User: What surface does this minibinder cover on its target, the pyrophosphatase PpaX from Clostridiaceae?

Target sequence: MIKWIVFDVDGTLIETALSNILGLQETMMDLYGQKYSKEELRRLMGIPGDEALRKIGVKDDKIISTWRQWSDNVKKYSNYNYFFDGIKEMLLELEKNYCLGIVTSKTYSQLKEDLQESSLLESFKSFICKEDTEKHKPNPEPLIKFMNNNGINREEIIYIGDALVDYEAACAAGIKFAHCRYSEKTDNINCEIIFSKPIEIVKYFT

Starting binder: MDPELAKFLSQLRQFIQAVKKGGLEGIDPEEFTDLRYEVYFLASIASISKNKEFKKLRDEFEKIAEEYLKKQQ

Model: The 73-residue binder covers a helical patch where the target's I64 and W67 offer nonpolar surface, bordered by charged D50, R54, D61 and R68. Binder F41, L42, I45 and I48 pack there, binder E4 and E38 form salt bridges with target R68, and binder S47 hydrogen-bonds to target D50 and R54. All structures and binding effects here are computed, so experiments might show something different.

User: Taking that design as the baseline, the best so far, what do the binder mutations E38R and I45F do?

Model: E38 pairs with target R68, and I45 rests against target D50, I64 and W67. This mutant is predicted to destabilize the complex. No reliable pose emerges, but arginine probably faces a like charge, and phenylalanine may crowd the patch. Either could be responsible.

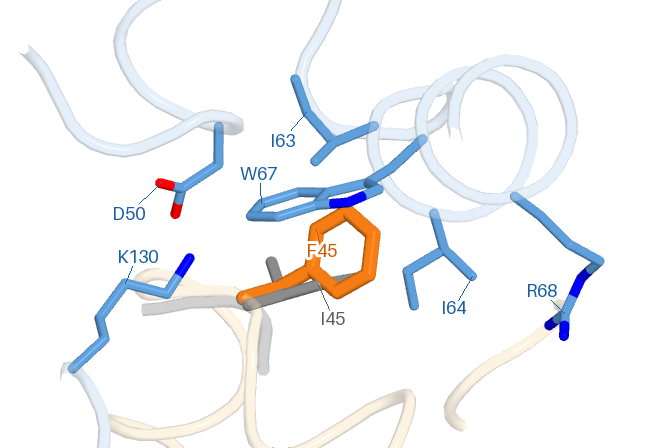
I45F overlaid on the earlier pose, with the old side chain gray, the new one orange, and target D50, I63, I64, W67, R68 and K130 blue. The close-ups each come from a single predicted structure, whose polar contacts are dashed; a bond that most other predictions lack is treated as absent in the text.

User: What about E4N, E38D and I45V?

Model: Both glutamates bridge to target R68, while E4 and I45 both touch target I64. Together the mutations are predicted to destabilize the complex, and the binder's placement is uncertain. All three side chains shrink and one loses its charge, which may weaken both pairing and packing.

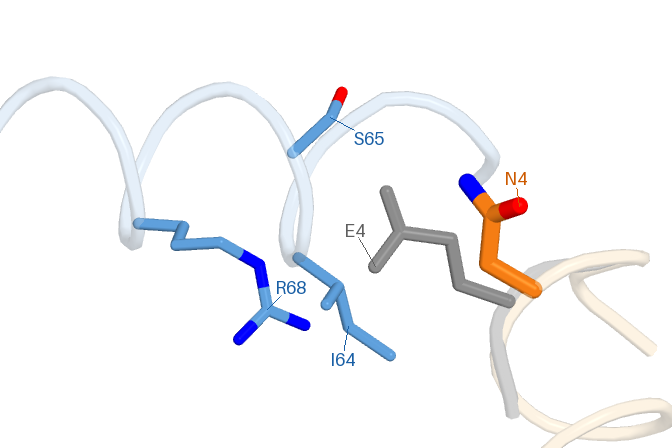
E4N overlaid on the earlier pose, beside target I64, S65 and R68.

User: And S44E alone?

Model: S44, in the binder's second helix, grazes target W67 and K130. Glutamate is predicted to stabilize the complex and joins the baseline. It only brushes target W67, so the contacts leave the gain unexplained.

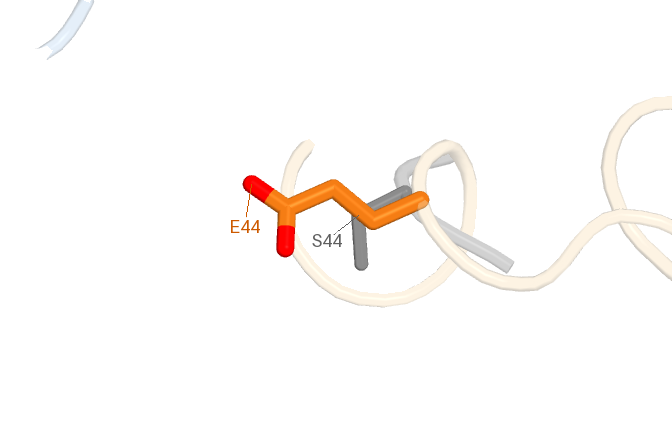
S44E, with the old binder overlaid on the new pose.

User: How do Y40W and A43Q fare?

Model: Y40 lies against target H136, and A43 skims target P138 and V165. The pair is predicted to stabilize the complex, and both are kept. W40 spans target K130 and H136, while Q43 has no lasting contact. Binder R36 and E44 gain salt bridges to target E134 and K130 respectively, and binder A65 meets target E134. The larger ring may help seat the binder on this loop, though neither mutation is tested alone.

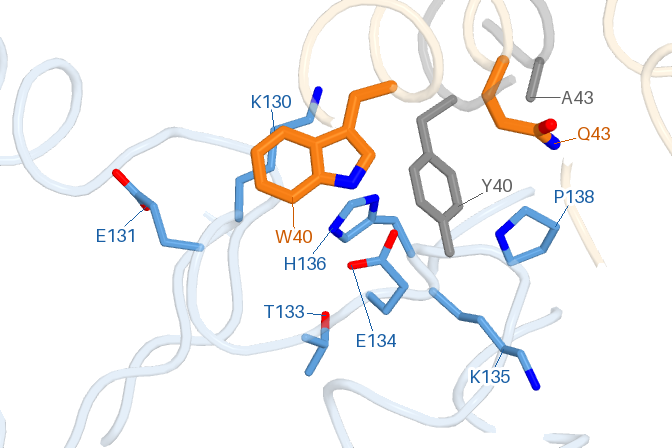
Y40W and A43Q near target K130, E131, E134, H136 and P138.

User: What happens with E4D and A46P?

Model: E4 touches target I64 and pairs with target R68, whereas A46 hardly reaches target D50. The mutant is predicted to destabilize the complex greatly, so it is dropped. P46 packs against target D50 and W67, but D4 loses the salt bridge and only grazes target I64 and S65. Aspartate's shorter reach is the likelier culprit, since it keeps the charge without keeping the contact.

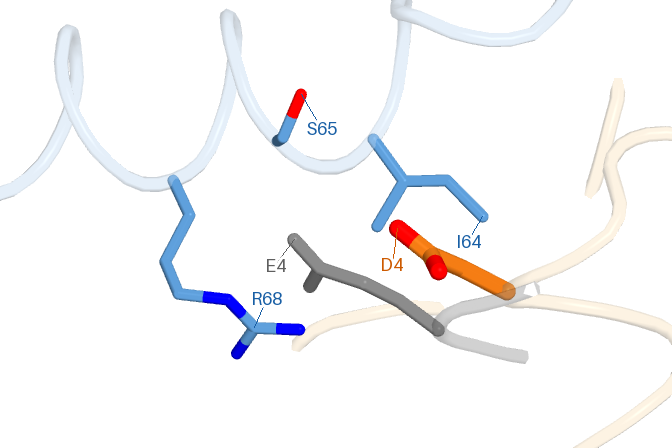
E4D beside target I64, S65 and R68.

User: What about E62A with E66R?

Model: In the binder's fourth helix, E62 lies against target E134 and K135, putting two acids close together, and E66 brushes target K135. These mutations are predicted to stabilize the complex and enter the baseline. A62 keeps the packing without the charge, and R66 bridges to target E141, despite sitting near target K135. Binder W40 adds contact with target E131, and binder Q43 hydrogen-bonds to the backbone of target E134 and H136. Better charge matching probably helps.

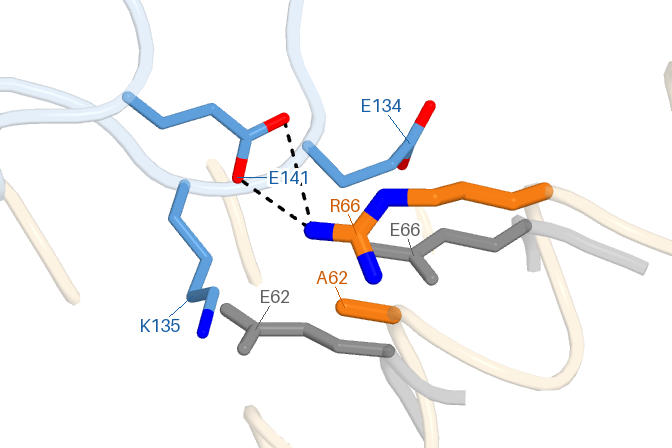
E62A and E66R with target E134, K135 and E141.

User: What does R58S do?

Model: R58 leans on target K135. Serine here is predicted to destabilize the complex, so arginine stays. S58 finds no steady partner, and binder Q43 loses its backbone hydrogen bonds and its packing against target H136, although binder R36 gains a bond to the backbone of target E131. The cost may come from how the loop contacts rearrange in this particular baseline.

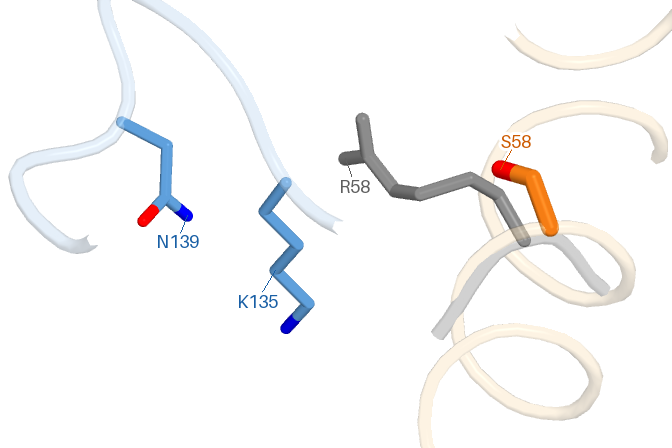
R58S near target K135 and N139.

User: Suppose E4D, E44Q and R58S come together?

Model: E4 and E44 pair with target R68 and K130 respectively, and R58 touches target K135. The combination is predicted to destabilize the complex severely. Both salt bridges vanish, though D4 still touches target I64. Q44 just skims target W67 and S105, S58 has no lasting contact, and binder Q43 again loses its backbone bonds. Losing charge pairs on both the helical patch and the loop plausibly explains the size of the effect.

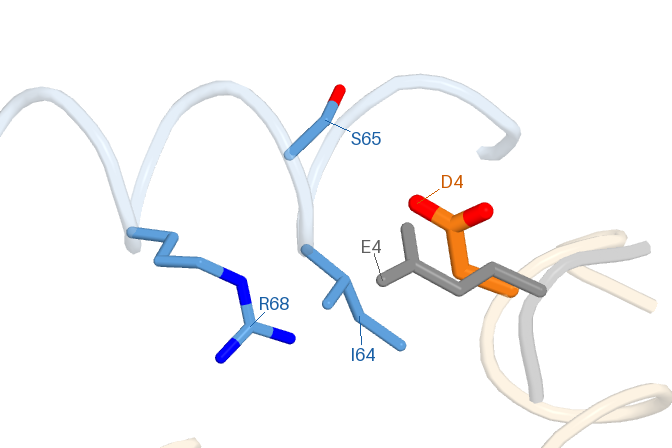
E4D with target I64, S65 and R68.

User: How about A46P, I48V and S49Y?

Model: In the binder's third helix, A46 grazes target D50, I48 contacts target I64, and S49 has no regular partner. This mutant is predicted to stabilize the complex and becomes the baseline. P46 settles against target D50 and W67, V48 retains target I64, and Y49 reaches target P138 and V165, while binder I45 leaves target D50. The two rings probably bury more surface. The credit is shared, but proline is evidently tolerated here, which adds to the suspicion on E4D earlier.

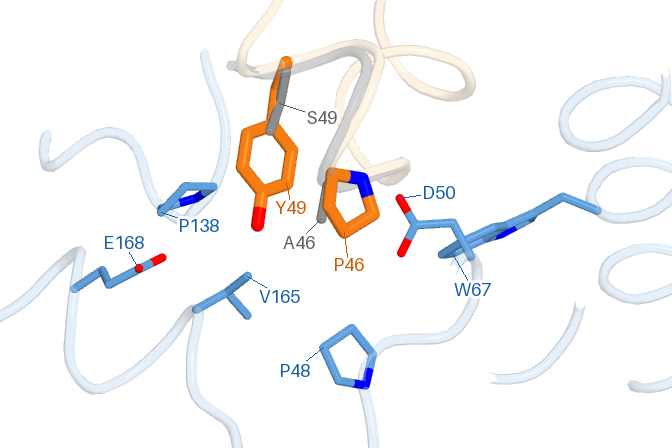
A46P and S49Y with target P48, D50, W67, P138, V165 and E168.

User: And G22N, T33L and K52P?

Model: None of the original residues consistently touches the target. The complex's predicted stability is about unchanged, and the baseline stands. The replacements make no steady contact either, which likely explains why.

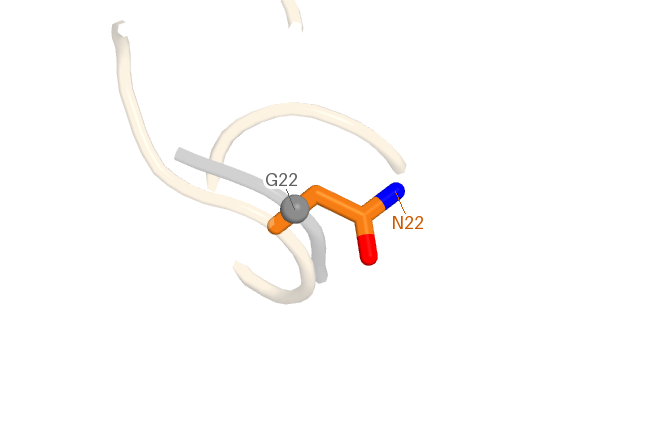
G22N, with no target residue close enough to show.

User: What does R58S do on the current baseline?

Model: R58 still rests against target K135. This time the mutation is predicted neither to stabilize nor to destabilize the complex appreciably, and it is not adopted. S58 hydrogen-bonds to target K135, while binder Q43 loses its bond to the backbone of target H136. The new bond may offset the losses, suggesting that this position's effect depends on its surroundings.

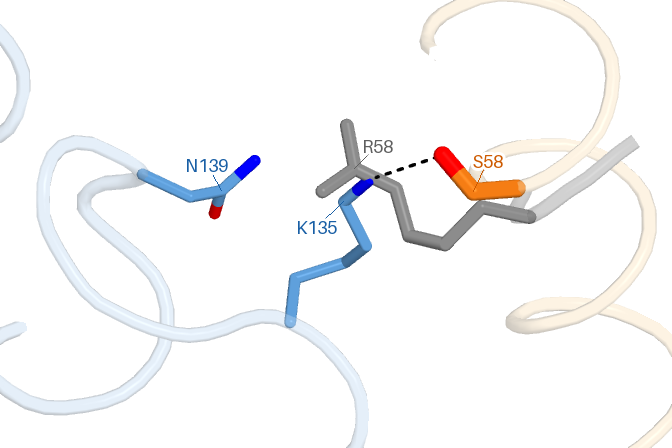
R58S beside target K135 and N139.

User: What about Q17D and K21A?

Model: Both sit in the binder's first helix without lasting target contacts. Predicted stability stays much the same, so neither is kept. D17 and A21 also lack partners, and the shift in charge is probably too remote to matter.

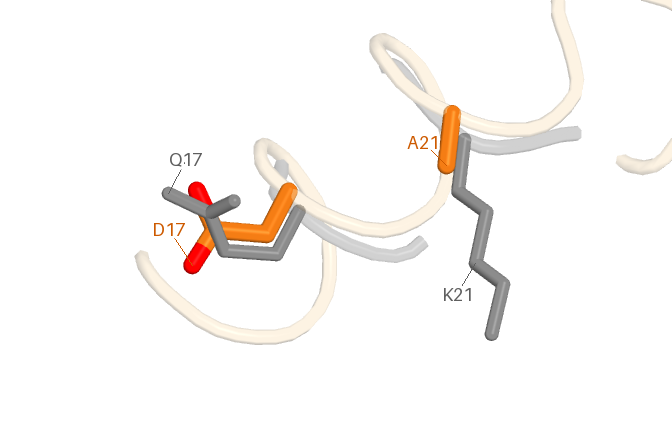
Q17D and K21A, with no target residue near enough to draw.

User: How do R58S, E67A and K71S behave together?

Model: Of these, only R58 has a steady partner, target K135. The mutant is predicted to leave the complex about as stable as before, and the baseline holds. S58 bonds to target K135, perhaps compensating as binder Q43 loses packing and a backbone bond at target H136. A67 and S71 stay off the interface.

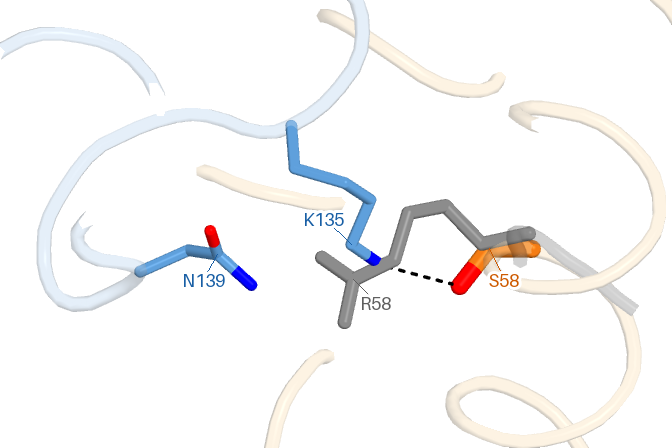
R58S with target K135 and N139.

User: And A18H?

Model: A18 makes no sustained contact with the target. Histidine is predicted to have little effect on the complex and is not carried forward. It finds no partner either, so its extra bulk seems to go unused.

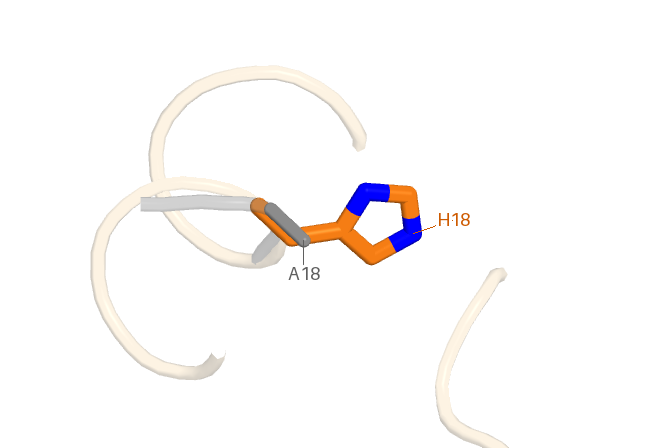
A18H, with no target residue close enough to draw.

User: What comes of D2N, E44D and D59P?

Model: D2 lies against target D61 and I64, while E44 and D59 bridge to target K130 and K135 respectively. These changes are predicted to destabilize the complex strongly. Without a trustworthy pose, the reasons are tentative: asparagine removes a charge, aspartate may fall short of its lysine, and proline both removes an acid and may distort the fourth helix.

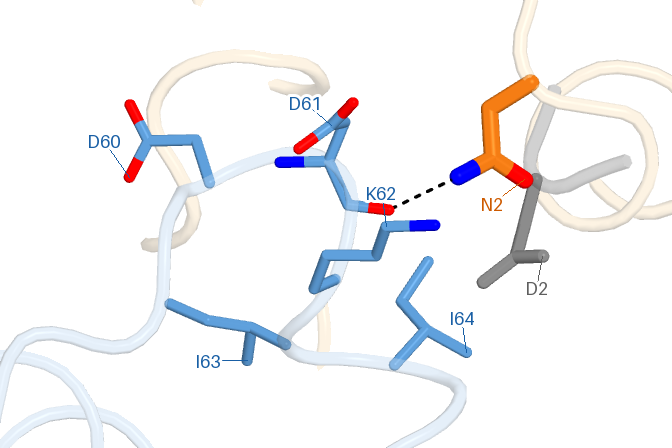
D2N near target D60, D61, K62, I63 and I64.

User: What about W40N and P46M?

Model: W40 covers target K130, E131 and H136, and P46 fits against target D50 and W67. Replacing them is predicted to destabilize the complex by a wide margin. N40 holds no steady contact, M46 merely brushes target D50, and binder Q43 loses its hydrogen bonds to target E134 and H136. Losing both rings' packing probably outweighs the new contacts of binder E4 with target S65 and binder I45 with target D50.

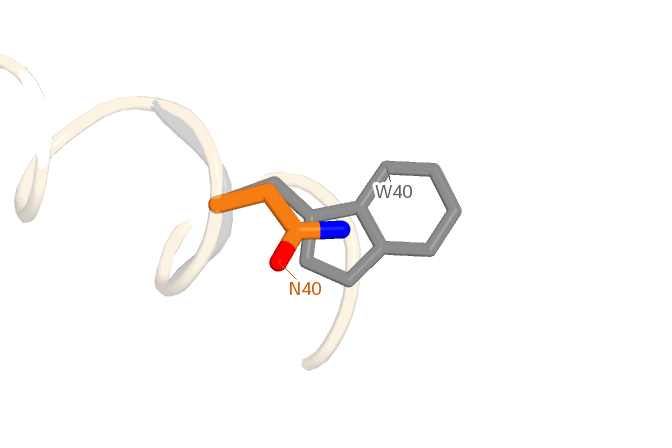
W40N, with the old binder overlaid on the new pose.

User: And V39N with R58S?

Model: V39 has no regular partner, and R58 touches target K135. The prediction is for essentially unchanged stability, so the baseline remains. N39 grazes target E134, and S58 bonds to target K135. Binder Q43 and A62 lose some loop contacts while binder D2, E4 and R36 gain contacts, and these shifts may cancel.

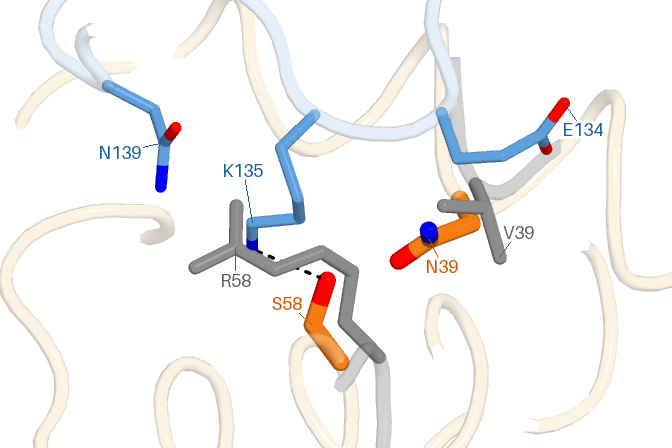
R58S and V39N near target E134, K135 and N139.

User: Which design comes out best overall?

Model: The one carrying Y40W, A43Q, S44E, A46P, I48V, S49Y, E62A and E66R. Together these are predicted to stabilize the complex greatly relative to the start, and the interface is modelled with confidence.

Final binder: MDPELAKFLSQLRQFIQAVKKGGLEGIDPEEFTDLRYEVWFLQEIPSVYKNKEFKKLRDEFAKIAREYLKKQQ

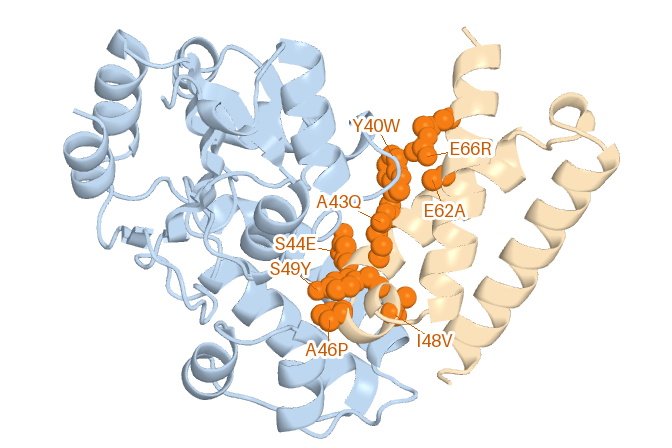
The whole final complex, with the target pale blue, the binder pale orange, and side chains that differ from the start as orange spheres.

User: So what does this target want from a binder?

Model: The predictions favor gripping two surfaces. On the helical patch, nonpolar binder residues F41, L42, I45, P46 and V48 cover target I64 and W67, while binder S47 hydrogen-bonds to target D50. Glutamates at binder positions 4 and 38 supply the charge and reach for target R68.

Along target K130 to E141, the predictions favor a large aromatic ring at binder position 40, a glutamine at 43 that bonds to the loop's backbone, and a tyrosine at 49 against target P138 and V165. Opposite charges surround these: binder R36 with target E134, binder E44 with target K130, binder D59 with target K135, and binder R66 with target E141. A small neutral residue suits binder position 62, beside target E134.

The changes to avoid appear to be shortening, neutralizing or reversing the bridging acids, putting proline at binder position 59, and removing the rings at 40 and 46. Isoleucine remains the safest choice at 45. Most of these lessons come from combined mutations, so individual contributions are uncertain. Binder position 58 accepts serine in some settings, and the mutations away from the interface bring no predicted gain.